Student: The target is a DUF3846 domain-containing protein from the Bacillus cereus group: MVLMSDTINVLHLEVEKEFIEKEVAKTDLHTLVGGDLKANNLTDTIVLWSNLNAAVLDLRPNVALVSQGNIYEYVRGNIFFTSVDEESGAAKSISEEEIEWILSKYKMTLNVNDTIAKTLVLN

The starting nanobody, numbered sequentially along its chain: DVQLVESGGGLVQPGGSLRLSCAASESNFRFSVLAWYRQGPGEQRELVAVIQYDGSADYADSVKGRFTISRDNAKNMVYLLMSNLRPEDTAVYYCNRVFGGPWGQGTQVTVSS

Modelled complex:
């Protein structure tokens, strides 16, 4: 069949930047976070990918994950989102519907000292 | 890569109203968190209002209840409706992305009796 680089569409979020859609070769996904990948399953089909070694590397906070009014994880460093192939567990292109879901859960608030907090409010 | 262009400023009496507009490029607008800032004579630029993708907004205390920020993602537009204007609202108003970008020329609002 075709012997071309296998690319997927991802939603990328760098520390202190806005979302951007990117086409990225699957073999280069790790470069988006600067190292080995860590998965956070947000839904049955949506995965948040971050740097597995973010705490050891002391990467800056990016987004807090909130469930039932409680922060259960502070995600550090640059991140990206993909869909997942449920059979293989492999990343695949994020769909438009999945992007809209992420945006509906994403909040940015301006704190007292003009500091911006980023959260994903999942439940 | 595209500059934000402000418009809608003018001279208005205290208690009056104006609507400012901010036109942005077509790309990446849906993901942008946008804000209005203002800079009065001899002052530093200050944040006035911020609006997220979903239309949720936040305001500086000095303008709460008088100003309303809104966005139209289909048209790549952000608006600032200013009501019950006061002389201290006199400033050049700027639109920008919260995480930076080049500043436009701004639009002058003058509130004078």
């Amino acid at each position: 069949m075709v012997l071309m680089s296998d690319t997927i569409n991802v939603l990328h979020l760098e520390v202190e930047k806005e979302f951007i859609e990117k086409e990225v070769a699957k073999t280069d996904l790790h470069t988006l976070v600067g190292g080995d990948l860590k998965a956070n399953n947000l839904t049955d089909t949506i995965v948040l990918w971050s740097n597995l070694n973010a705490a050891v590397l002391d990467l800056r906070p990016n987004v807090a994950l909130v469930s039932q009014g409680n922060i259960y994880e502070y995600v550090r460093g640059n991140i990206f989102f993909t869909s997942v192939d449920e059979e293989s567990g492999a990343a695949k292109s994020i769909s438009e519907e999945e992007i809209e879901w992420i945006l509906s859960k994403y909040k940015m608030t301006l704190n007292v000292n003009d500091t911006i907090a980023k959260t994903l409010v999942l439940n | 890569d595209v500059q934000l262009v402000e418009s809608g400023g003018g001279l208005v009496q205290p208690g009056g109203s104006l609507r400012l507009s901010c036109a942005a490029s077509e790309s990446n607008f849906r993901f942008s968190v946008l804000a209005w800032y203002r800079q009065g004579p001899g002052e530093q630029r200050e944040l006035v209002a911020v609006i997220q993708y979903d239309g949720s907004a936040d305001y500086a205390d000095s303008v709460k209840g008088r100003f309303t920020i809104s966005r139209d993602n289909a048209k790549n537009m952000v608006y600032l409706l200013m009501s019950n204007l006061r002389p201290e609202d006199t400033a050049v108003y700027y639109c920008n992305r919260v995480f930076g970008g080049p500043w436009g020329q701004g639009t002058q609002v003058t509130v004078s009796s």

Tutor: None of these binders has been made or tested, so all structures and binding effects are predictions.

Student: How would you describe the impact of R30G+Y53G on binding?

Tutor: Strongly negative, most likely. The binder's R30, in CDR1, forms salt bridges with E96 and E100 on a target helix. Its Y53, in CDR2, hydrogen-bonds to E100 and rests against L103. Glycines offer neither charge nor bulk, and no reliable complex emerges, though either swap could be responsible.

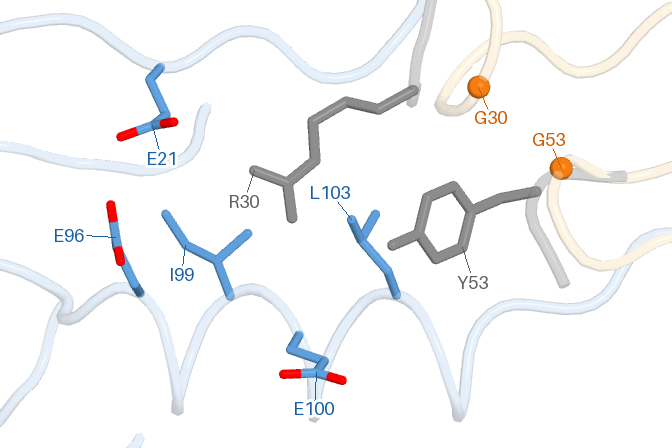
R30G+Y53G near target E96, E100 and L103, with old side chains gray, new ones orange and target residues blue. Throughout, dashed lines are the polar contacts of just the one model drawn; only those that persist from model to model count as bonds in the text.

Student: Is the F99Y variant a tighter or a looser binder?

Tutor: Neither; predicted affinity is about the same. In CDR3, F99 lies against target E16, K17, E18, M108, I116 and K118. Tyrosine retains E16, M108 and K118, so an aromatic ring there may be enough. We keep the starting design.

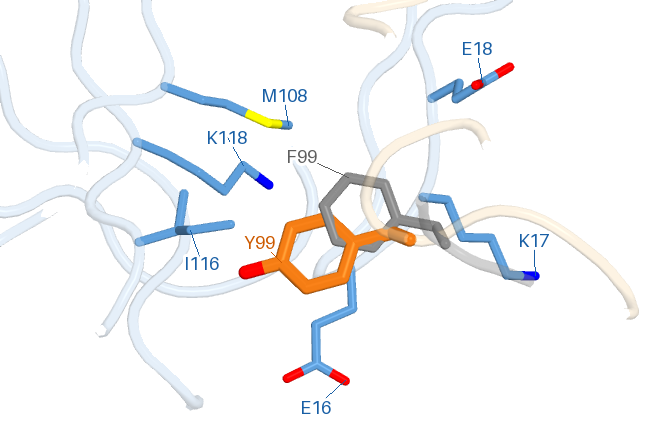
F99Y beside target E16, M108 and K118.

Student: Suppose R30P were present. Would this become a poorer binder?

Tutor: Yes, a far poorer one in the prediction, with no dependable binding position. Proline cannot pair with target E96 and E100, and it may also distort CDR1. This step shows that changing R30 alone can do the damage.

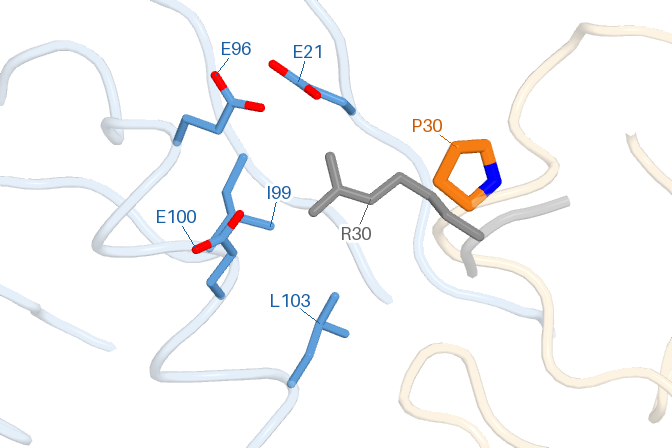
R30P near target E96 and E100.

Student: Consider Q52L+D58P. Does it raise, lower or preserve binding?

Tutor: It is predicted to preserve it. In CDR2, leucine still touches target M108 but lacks glutamine's hydrogen bond to that backbone. Proline settles against target L110, which D58 only grazes. The binder's S32 also loses its hydrogen bond to target E18. Gains and losses may cancel, and neither swap is kept.

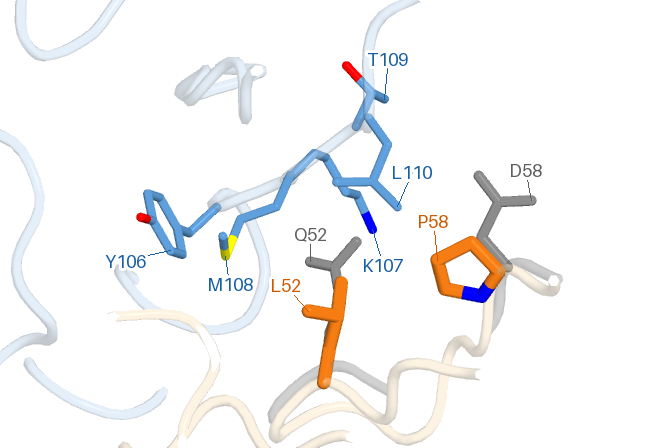
Q52L+D58P along target M108, T109 and L110.

Student: Does R30M+D58W reduce affinity?

Tutor: Yes, predicted affinity falls sharply, and the binder cannot be placed with confidence. Methionine is long like arginine but has no charge for target E96 and E100. That loss is a plausible cause, although a bulky tryptophan near target L110 could contribute.

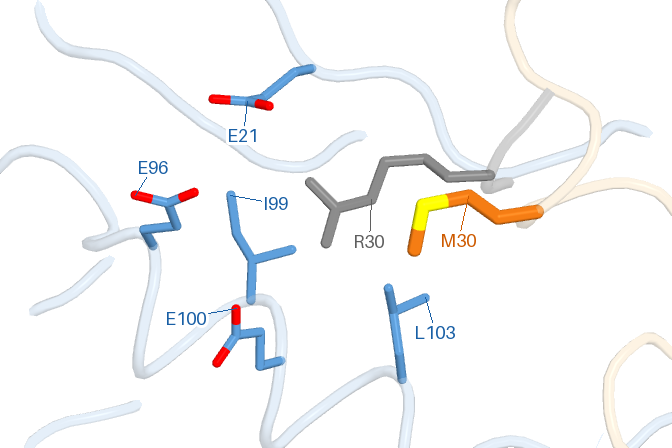
R30M near target E96 and E100.

Student: What impact does D58L have on binding?

Tutor: Positive, most likely. Where aspartate just brushes the target, leucine lies along the strand at M108, T109 and L110. Covering that largely nonpolar surface probably outweighs the contact the binder's F99 loses with target E18. D58L enters the working design.

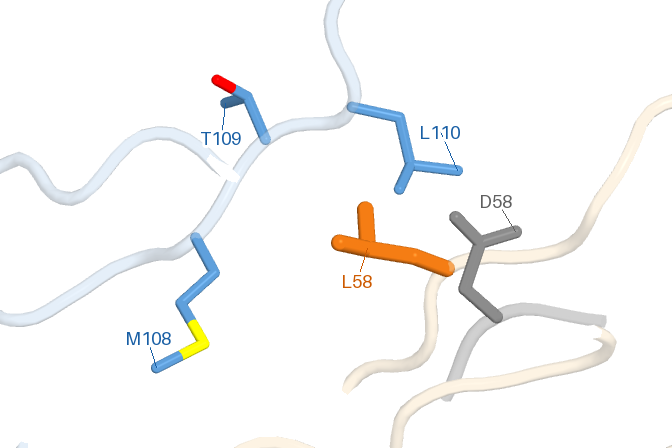
D58L beside target M108, T109 and L110.

Student: Relative to the working design, is V33F tighter or looser?

Tutor: Tighter, by prediction. This CDR1 position keeps its backbone hydrogen bond to target E18 and its contact with M108, while the ring also reaches Y106. Filling that hydrophobic space seems to repay losses elsewhere, including the hydrogen bond from the binder's S32 to E18. V33F is carried forward.

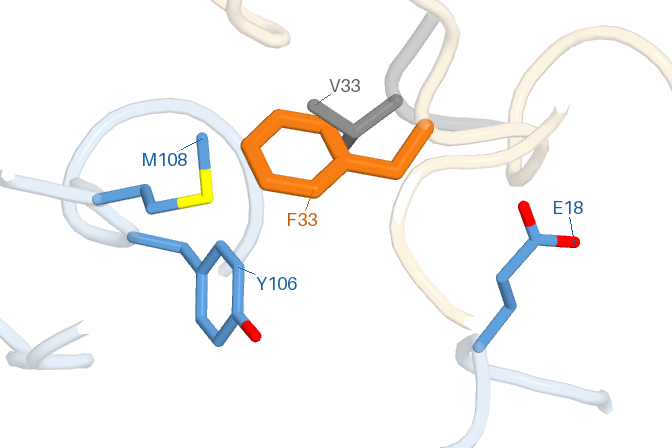
V33F among target E18, Y106 and M108.

Student: Suppose we add Q52N+F99Y. Would binding be poorer?

Tutor: No, it is expected to be better. The shorter asparagine retains the hydrogen bond to target M108's backbone and also touches K107. Tyrosine adds M108 to this position's contacts with target E16, K17 and K118. The binder's S32 regains its hydrogen bond to E18 as F33 loses its own. F99Y is neutral in the starting design, but that does not isolate either swap here. Both stay.

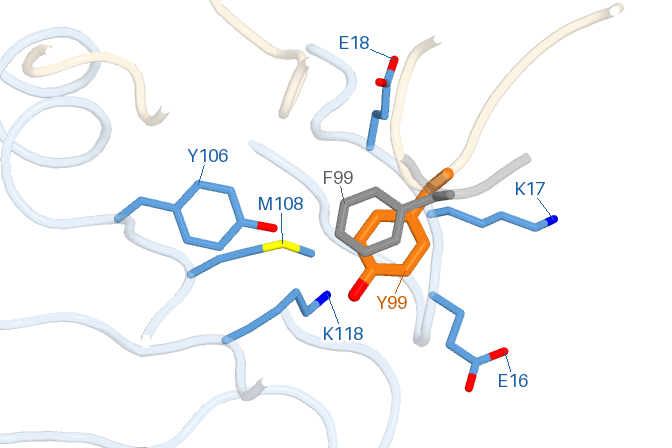
F99Y near target E16, K17, M108 and K118.

Student: Does N52D+R97Y raise, lower or preserve binding?

Tutor: It lowers predicted binding. Aspartate gains a salt bridge with target K107 but gives up the hydrogen bond to M108's backbone, having no side-chain donor. In CDR3, R97's salt bridge with target E18 gives way to a glancing tyrosine contact. The binder's Y53 also loses its bond to target E100. These losses apparently outweigh the new charge pair, so we drop both swaps.

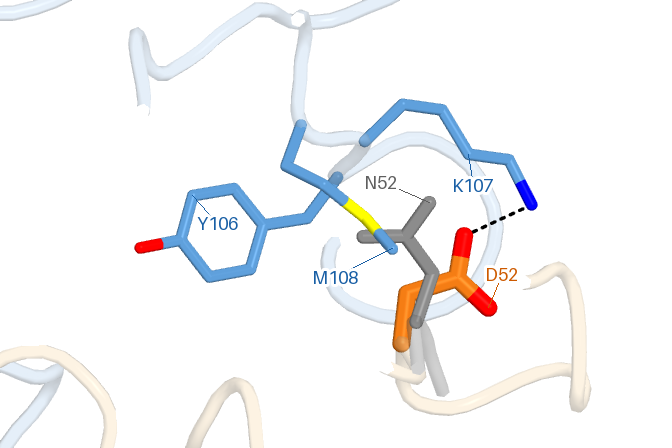
N52D beside target K107 and M108.

Student: Does Y53L+Y99G reduce affinity?

Tutor: Yes, computed affinity decreases. Leucine touches target L103 and Y106 but has no hydroxyl for E100. Glycine lets go of target E16, K17, M108 and K118. Either loss could explain the decline, and the working design stands.

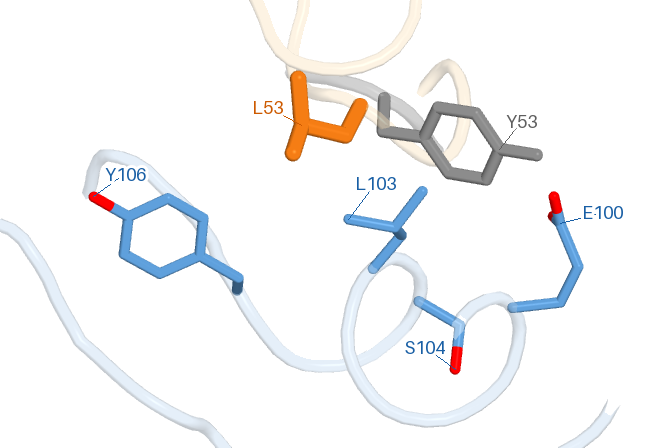
Y53L near target E100, L103 and Y106.

Student: How would you describe the impact of D54I+Y99P?

Tutor: Very negative, most likely, with no credible complex. Isoleucine cannot make the salt bridge that D54, in CDR2, forms with target K107. Proline removes the ring lying against target E16, K17, M108 and K118, and may bend CDR3. This step cannot apportion the blame.

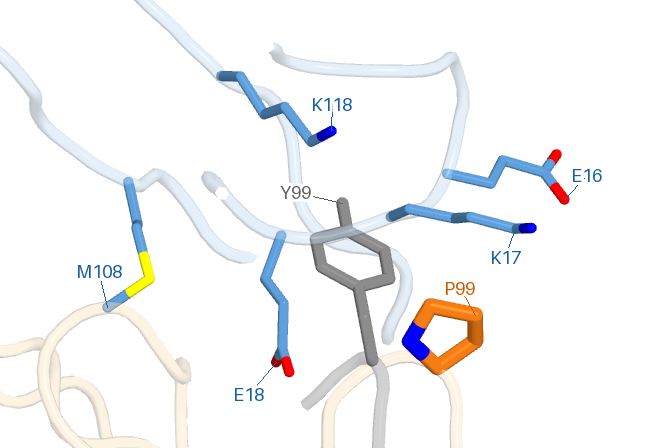
Y99P near target E16, K17, M108 and K118.

Student: Is D54I alone tighter or looser than the working design?

Tutor: Much looser, as modelled. The salt bridge with target K107 disappears, and isoleucine finds no lasting contact. The binder's F33 and N52 also come away from K107, suggesting that the charge pair steadies its neighbors. This swap could account for the previous step's outcome by itself.

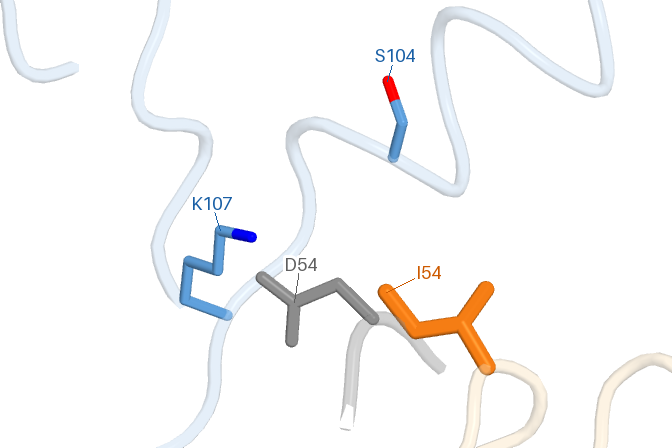
D54I near target S104 and K107.

Student: Suppose S32R+F33I were present. Would this be a poorer binder?

Tutor: Yes, it is predicted to be poorer. Arginine trades serine's hydrogen bond for a salt bridge with target E18. Isoleucine keeps target Y106 and M108 but misses the ring's contacts with K107 and K118, and the binder's Y53 loses its bond to target E100. The result fits a preference for a ring at binder position 33, though arginine could also be at fault. Neither is kept.

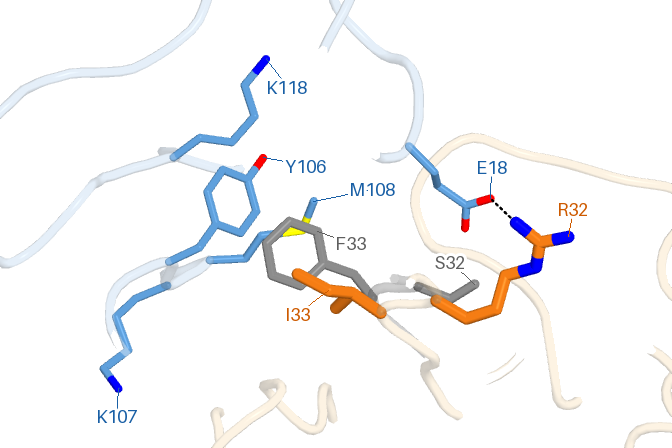
S32R+F33I near target E18, Y106 and M108.

Student: Consider D54E+R97N. What does it do to binding?

Tutor: It lowers it greatly in the prediction, leaving no trustworthy arrangement. Glutamate keeps the negative charge, but its extra length may suit target K107 badly. Asparagine removes the positive charge facing target E18. With both changed, we cannot say glutamate alone is unsuitable.

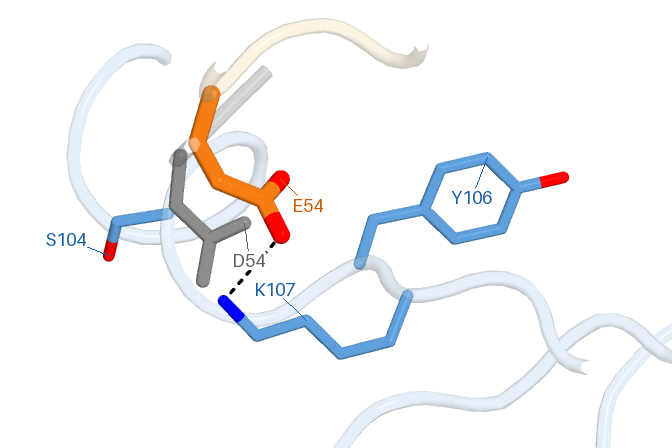
D54E near target Y106 and K107.

Student: Does V50I+L58D reduce affinity?

Tutor: No, predicted affinity increases. In CDR2, isoleucine touches target M108 as valine does, with slightly more bulk. Aspartate gives up leucine's contacts with target M108 and I116 but lies against T109 and L110, hydrogen-bonding to the L110 backbone. The binder's F33 shifts its contacts from target K107 and K118 to E18 and F19. Both swaps join the working design.

Position 58 is thus back to its starting residue. Its value may depend on its neighbors, although this step does not separate it from V50I.

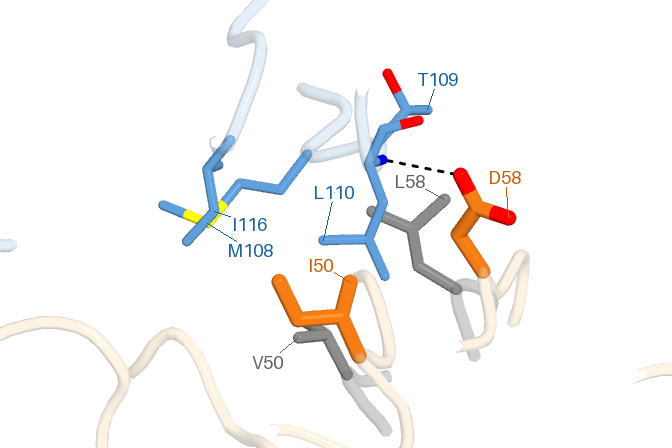
V50I+L58D along target M108, T109 and L110.

Student: What is the impact of R30G+Y53W?

Tutor: Negative, most likely. Tryptophan preserves tyrosine's hydrogen bond to target E100 and its contacts with E100 and L103. Glycine forfeits arginine's salt bridges, which now involve target E21, E96 and E100, so it is the likelier cause. The drop is smaller than with R30G+Y53G, perhaps because a ring remains or the surrounding interface has improved. We keep neither swap.

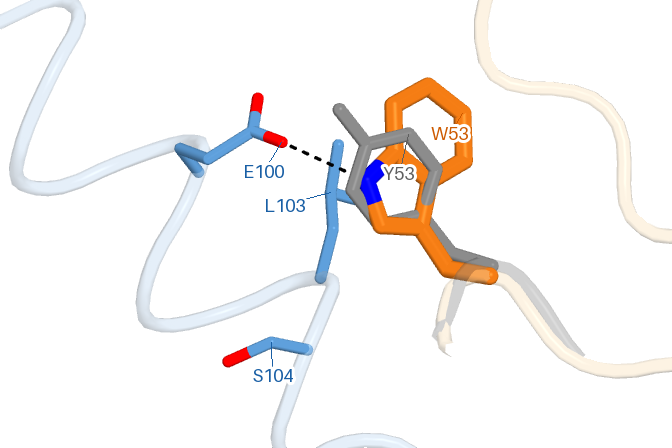
Y53W beside target E100 and L103.

Student: Which design is best overall?

Tutor: The one from the V50I+L58D step. It differs from the start by V33F+V50I+Q52N+F99Y and is predicted to bind far better, with a confidently modelled interface.

Its sequence is: DVQLVESGGGLVQPGGSLRLSCAASESNFRFSFLAWYRQGPGEQRELVAIINYDGSADYADSVKGRFTISRDNAKNMVYLLMSNLRPEDTAVYYCNRVYGGPWGQGTQVTVSS

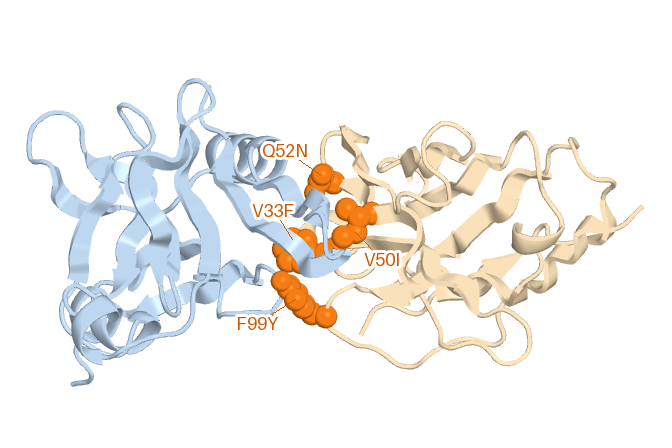
The final complex, with the target pale blue, the binder pale orange and side chains that differ from the start as orange spheres.

Student: What does this target want from a binder?

Tutor: The predictions favor charged anchors around a hydrophobic center. The best-supported anchors are the binder's R30, facing target E21, E96 and E100, and its D54, facing K107. Binder R97 and S32 engage target E18, though they are only ever changed alongside other swaps.

Aromatic rings suit the space between. Binder F31, never varied, covers target L11, F19, I99 and L103. F33 reaches Y106 and M108, Y53 rests on L103 while bonding to E100, and an aromatic at binder position 99 spans E16, K17 and M108.

Along the target's M108 to L110 strand, the predictions favor nonpolar cover from binder L47 and I50, with backbone hydrogen bonds from N52 and D58. Leucine also serves at 58 in an earlier setting. They argue against removing the anchoring charges, putting glycine or proline in place of the rings, or giving up established contacts for a new salt bridge.